# An antibody Fv against a Nitrospirales HIT domain protein

An arginine projects from a helix of the target, a HIT domain-containing protein from Nitrospirales, and both chains of the starting antibody Fv reach it. All structures and binding outcomes described here are predicted, and none has been measured.

Target sequence: MNTTIKKFGYPNACLKEFSQWVVLLRPQQVTLGSLVLICREEATAFSQISAEAFTELPKIIREIETNVSRTFAYSKINYLMLMMVDPEVHFHVIPRYDTPRLFSQQQFSDHGWPGPPDLKNANDISEEVYQNILSHLKNNWIHDF

Starting Fv: VH: QVQLQESGPGLVKPSETLSLTCTVSGFSVSSYHMHWVRQAPGKGLEWLGVILQGGIIVYNTPFTSRLTISVDTSKNQFSLKLSSVTAADTAVYYCAREDKFALDHWGQGTLVTVSS VL: EIVLTQSPDFQSVTPKEKVTITCRASQSVYFLLHWYQQKPDQSPKLLIKHASTLESGIPSRFSGSGSGTDFTLTINSLEAEDAATYYCQQGFKIPLTFGQGTKLEIK

The prefixes H: and L: mark the heavy and light chains, and target residues have no prefix. Numbering is sequential along each chain. Every mutant is made from, and compared with, the best design so far, called the template.

That arginine, Arg70, forms a salt bridge with H:Glu98, hydrogen-bonds to the backbone of L:Gly91 and lies against H:Phe101 and L:Ile94. Elsewhere, CDR-L1 covers Ile142 and Phe145, while CDR-H2 meets Phe72, Arg101 and His136.

## CDR-H2 and the contacts around the helix

H:Leu52→Ala is predicted to be severely damaging. The leucine rests on Phe72, whereas alanine finds no lasting partner, and L:Ile94 also loses its packing against Arg70. These losses may contribute, although one mutant cannot show that either contact is essential.

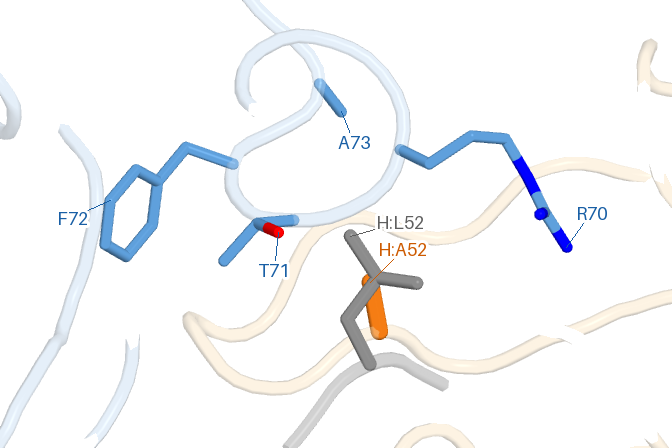
H:Leu52→Ala near Arg70, Thr71, Phe72 and Ala73, with the old side chain gray, the new one orange and target residues blue. Here and below, any dashes link polar atoms that lie close in one sampled model; some don't hold up in repeat predictions, and the text doesn't count them.

H:Leu52→Asp/L:Phe92→Thr scores level with the template, which is retained. Aspartate gives up Phe72 and only grazes Thr71, threonine has just a glancing contact where phenylalanine covered Thr66, and H:His33 loses its hydrogen bond to the Arg70 backbone. The leucine's contact is therefore dispensable in this pairing, and the contacts do not explain why alanine fares so much worse.

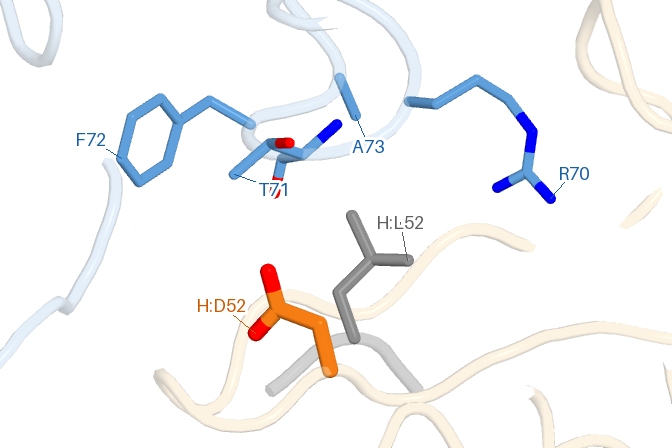
H:Leu52→Asp beside the target stretch from Arg70 to Ala73.

H:Lys100→Ser/L:Phe92→Asp is predicted to be tolerated, without displacing the template. Serine loses the lysine's hydrogen bond to the Asn139 backbone and most of its contact with Ile142, and the bond from H:Gln53 to His136 also goes. Aspartate trades packing for a hydrogen bond to Thr66, which may compensate.

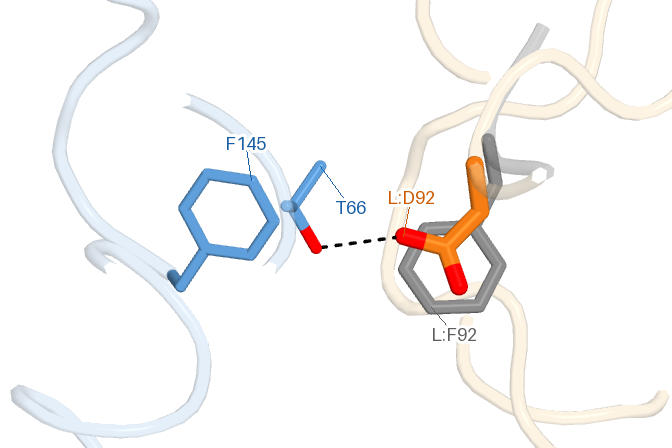
L:Phe92→Asp with Thr66 and Phe145.

## Along the Arg70 backbone

H:His33→Phe/L:Tyr30→His ranks lower than the template. Phenylalanine exchanges the hydrogen bond to the Arg70 backbone for packing against Thr71, and L:Ile94 comes away from Arg70. The new light-chain histidine still meets Arg62 and Phe145, though with a smaller ring. Either mutation could be responsible.

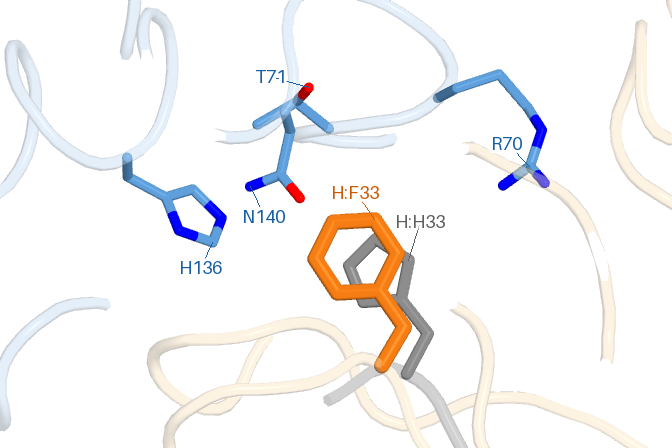
H:His33→Phe among Arg70, Thr71, His136 and Asn140.

L:Ile94→Tyr is predicted to improve binding and becomes the template. Isoleucine simply leans on Arg70. Tyrosine keeps that packing, extends it to Ala73 and hydrogen-bonds to both the side chain and the backbone of the arginine. A ring tipped with a hydroxyl plausibly suits a residue that offers both an aliphatic stem and polar groups.

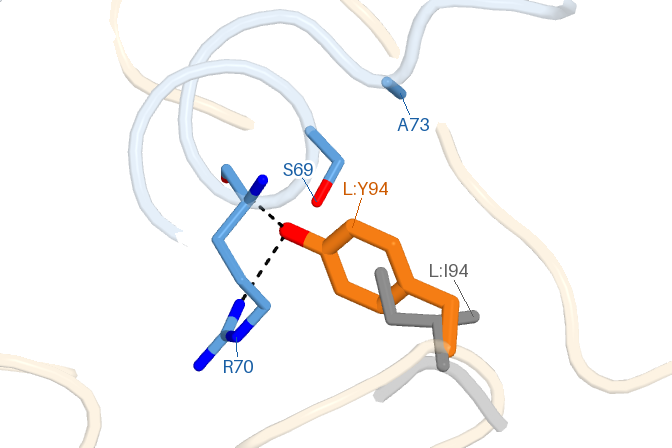
L:Ile94→Tyr alongside Ser69, Arg70 and Ala73.

## Near Asn139, Thr66 and Thr71

H:Gly54→Met/H:Lys100→Leu scores far below the new template. Methionine settles against Phe103, which glycine only brushed. Leucine keeps Ile142 but cannot reproduce the lysine's hydrogen bond to Asn139, and the H:Gln53 backbone loses its bond to His136. Because an earlier mutant tolerates losing the lysine, I suspect that CDR-H2 needs glycine's flexibility, but the two mutations are not separated.

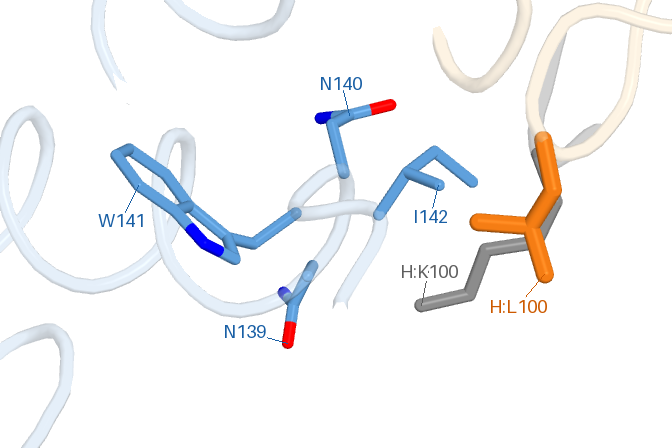
H:Lys100→Leu next to Asn139, Asn140, Trp141 and Ile142.

L:Phe92→Trp is inferior by the score. The indole preserves packing against Thr66 and adds a hydrogen bond to it, but L:Tyr30 loses Phe145. The larger ring may be crowding its surroundings at a cost the extra bond does not repay.

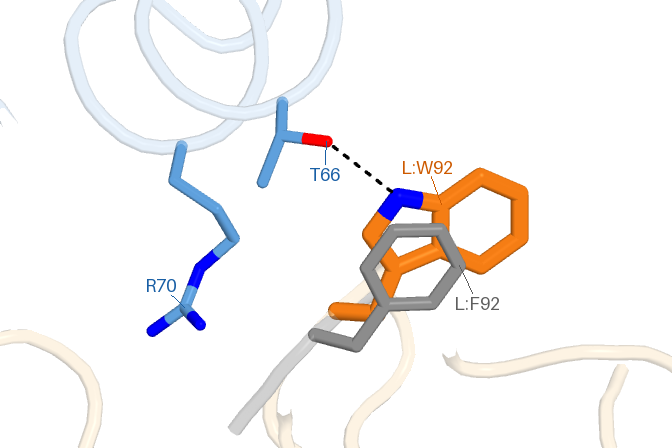
L:Phe92→Trp with Thr66 and Arg70.

H:His33→Phe, now made alone, ranks higher and is carried forward. In this template the histidine only skims Arg70, Thr71 and His136, while phenylalanine packs against Arg70, Thr71 and Asn140. That fuller fit apparently outweighs losing the H:Leu52 contact with Phe72 and the H:Gln53 backbone bond to His136. The earlier pair may have suffered from L:Tyr30→His, or from removing a histidine that still had a hydrogen bond to lose.

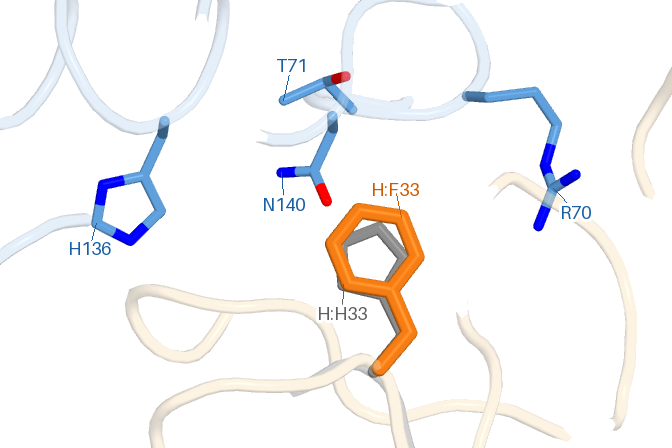
H:His33→Phe shown with Arg70, Thr71, His136 and Asn140.

L:Phe92→Tyr leaves the ranking essentially unchanged and is not adopted. Both rings lie against Thr66, and the added hydroxyl makes no hydrogen bond to the target.

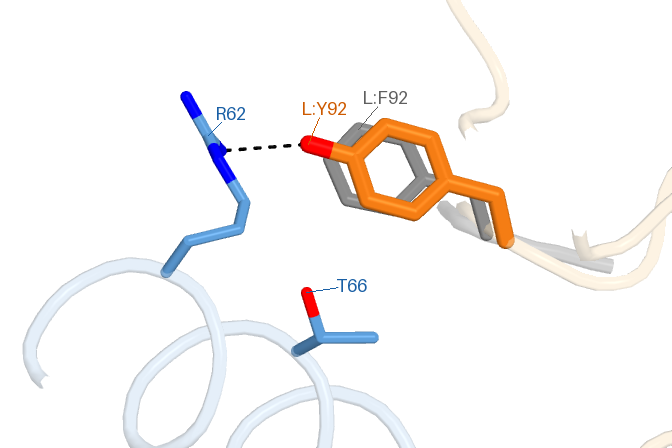
L:Phe92→Tyr near Arg62 and Thr66.

## The pocket around Arg70

H:Phe101→Leu is predicted to impair binding greatly. Phenylalanine spans Thr66, Arg70 and Ile142, linking the helix with the target's C-terminal segment. Leucine holds the latter two residues but misses Thr66, suggesting that this position needs reach as well as hydrophobicity.

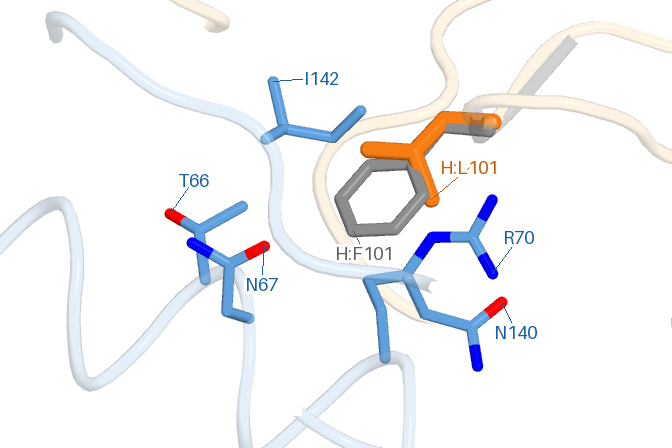
H:Phe101→Leu among Thr66, Asn67, Arg70, Asn140 and Ile142.

H:Phe33→Asp/L:Tyr94→Ile ranks far lower. Aspartate abandons Thr71 and Asn140 and scarcely reaches Arg70. Isoleucine still lies against the arginine but lacks both of the tyrosine's hydrogen bonds, and L:Leu96 loses its Arg70 contact too. Both earlier gains are removed together, so the cost cannot be apportioned.

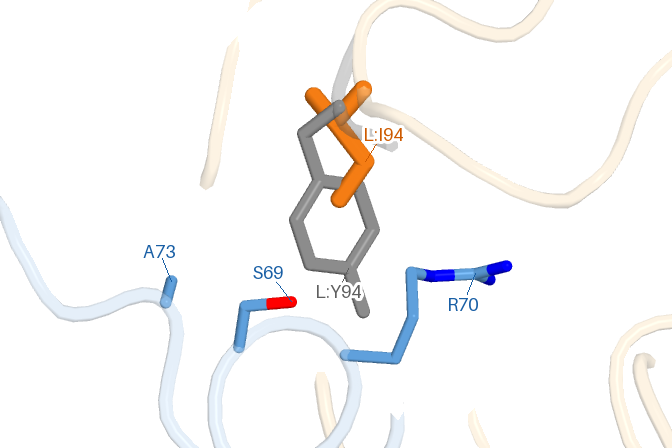
L:Tyr94→Ile beside Ser69, Arg70 and Ala73.

L:Gly91→Glu scores below the template. The backbone hydrogen bond to Arg70 survives, but the carboxylate forms no salt bridge, and L:Leu96 parts from the arginine. With H:Glu98 already supplying a countercharge, the new side chain probably contributes mostly unwanted volume.

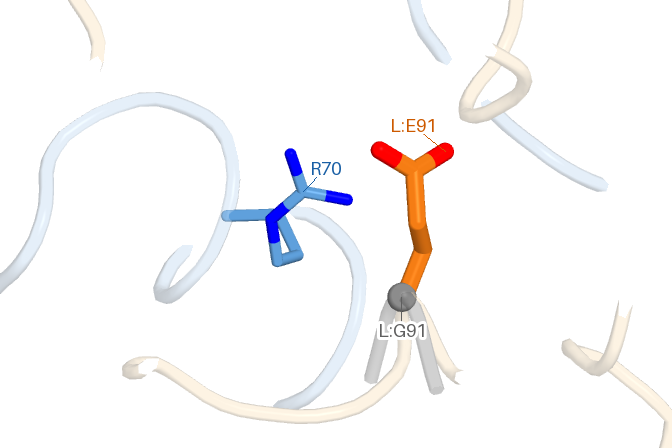
L:Gly91→Glu next to Arg70.

L:Gly91→Tyr is predicted to be highly damaging. The ring gains contact with Arg70, but the arginine loses its hydrogen bond to this position's backbone, its side-chain bond to L:Tyr94 and its packing with L:Leu96. The bond from H:Gln53 to Asn140 also disappears. Bulk here seems to distort the whole arrangement around the arginine.

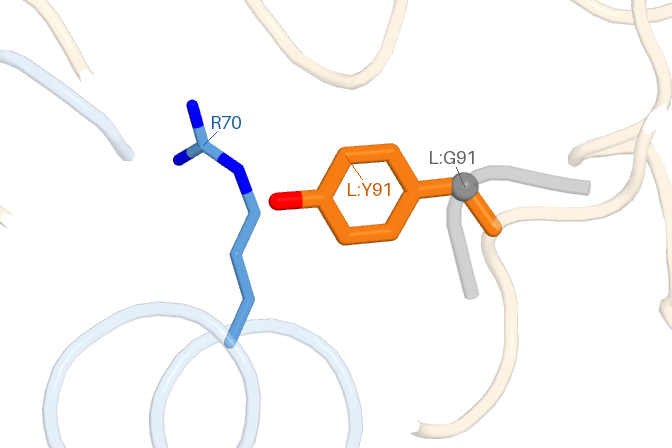
L:Gly91→Tyr shown with Arg70.

## CDR-L1 and the C-terminal segment

With L:Leu32→Asn, the design falls far below the template in rank. Leucine sits against Phe145, whereas asparagine merely grazes Thr66. Its neighbours let go as well: L:Tyr30 loses Phe145, and L:Phe31 loses both Ile142 and Phe145. The leucine appears to hold together a hydrophobic cluster that a polar amide cannot sustain.

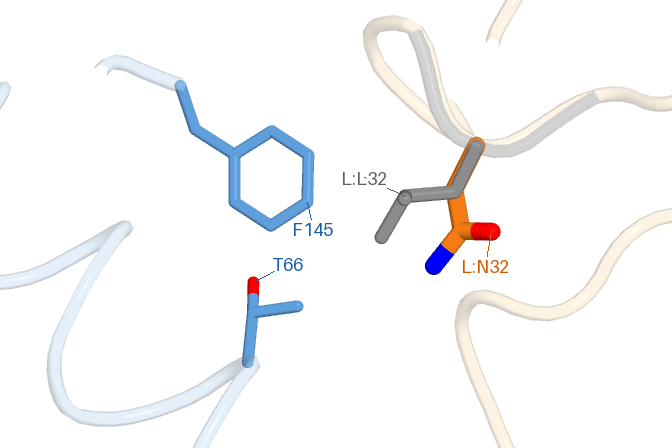
L:Leu32→Asn with Thr66 and Phe145.

## The helix face from Thr66 to Thr71

H:Phe101→Met/L:Phe92→Val is predicted to be advantageous, and both mutations enter the template. Methionine retains Thr66, Arg70 and Ile142 and adds Asn67, perhaps because its flexible, unbranched chain reaches where leucine cannot. Valine maintains the light-chain contact with Thr66 using less bulk. Neither is tested alone, so the gain belongs to the pair.

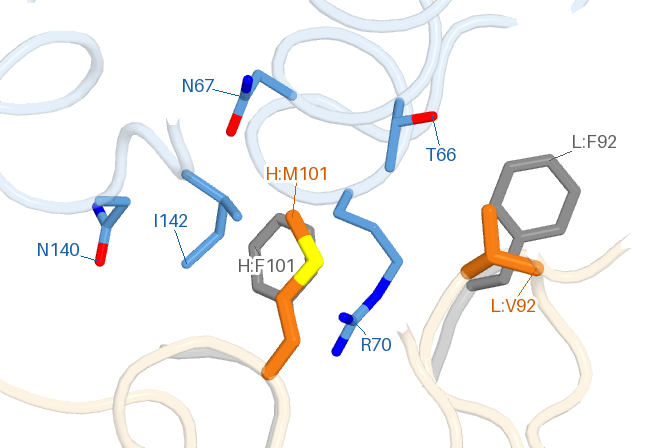
H:Phe101→Met/L:Phe92→Val with Thr66, Asn67, Arg70, Asn140 and Ile142.

L:Val92→Trp is greatly inferior by the score. Tryptophan again adds a hydrogen bond to Thr66 while keeping the packing, and this time no contact is lost elsewhere. The contacts do not explain the drop, although setbacks in two templates suggest that the indole is too large.

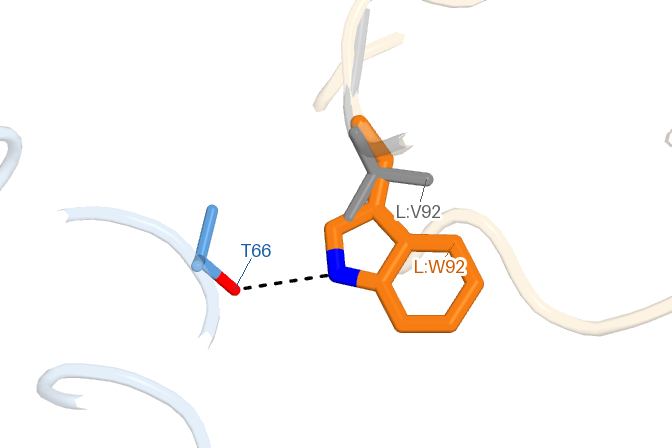
L:Val92→Trp beside Thr66.

H:Phe33→Asp/L:Gly91→Ser ranks about level, leaving the template in place. Serine preserves the backbone hydrogen bond to Arg70 and may be small enough to fit. Aspartate loses the ring's packing against Thr71 and Asn140 and makes no stable contact. The backbone bond between H:Gly54 and Ser104 also goes, as does the H:Met101 contact with Asn67. Nothing in the contacts explains this tolerance, but it hints that losing L:Tyr94 weighs heavily in the earlier H:Asp33 mutant.

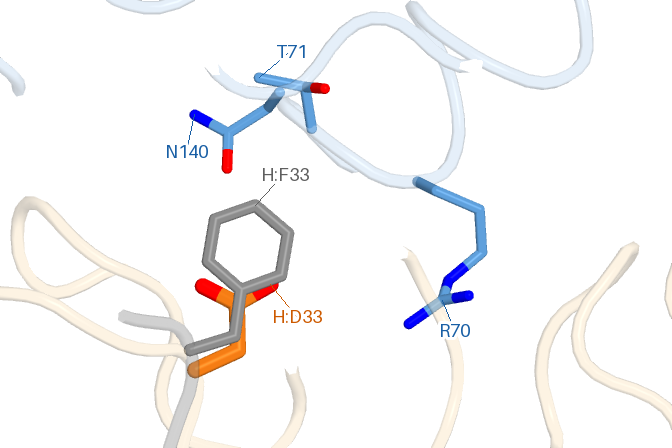
H:Phe33→Asp near Arg70, Thr71 and Asn140.

## The interface as a whole

The best design is H:His33→Phe/H:Phe101→Met/L:Phe92→Val/L:Ile94→Tyr. It ranks far above the starting Fv, and its interface is predicted with confidence.

Final Fv: VH: QVQLQESGPGLVKPSETLSLTCTVSGFSVSSYFMHWVRQAPGKGLEWLGVILQGGIIVYNTPFTSRLTISVDTSKNQFSLKLSSVTAADTAVYYCAREDKMALDHWGQGTLVTVSS VL: EIVLTQSPDFQSVTPKEKVTITCRASQSVYFLLHWYQQKPDQSPKLLIKHASTLESGIPSRFSGSGSGTDFTLTINSLEAEDAATYYCQQGVKYPLTFGQGTKLEIK

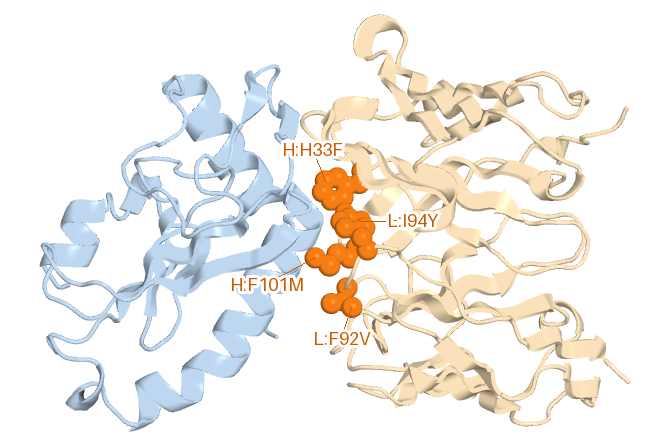
The final complex, with the target pale blue, the Fv pale orange and the side chains that differ from the start as orange spheres.

The predictions favor a binder that surrounds Arg70, with a carboxylate at H:98, a hydrogen-bonding tyrosine at L:94, leucine packing at L:96 and a backbone bond from a very small residue at L:91. They also favor a hydrophobic side chain at H:101 long enough to span Thr66 and Ile142, with methionine ranking best when paired with valine at L:92. Over Phe145, the preferred arrangement is leucine at L:32 beside aromatic rings at L:30 and L:31.

At H:33, phenylalanine is favored over histidine in the presence of L:Tyr94, though it does not appear indispensable. Keeping H:Leu52, H:Gly54 and H:Lys100 is the cautious choice. The predictions argue against alanine at H:52, leucine at H:101, asparagine at L:32, bulk at L:91 and tryptophan at L:92, even when that tryptophan brings an extra hydrogen bond.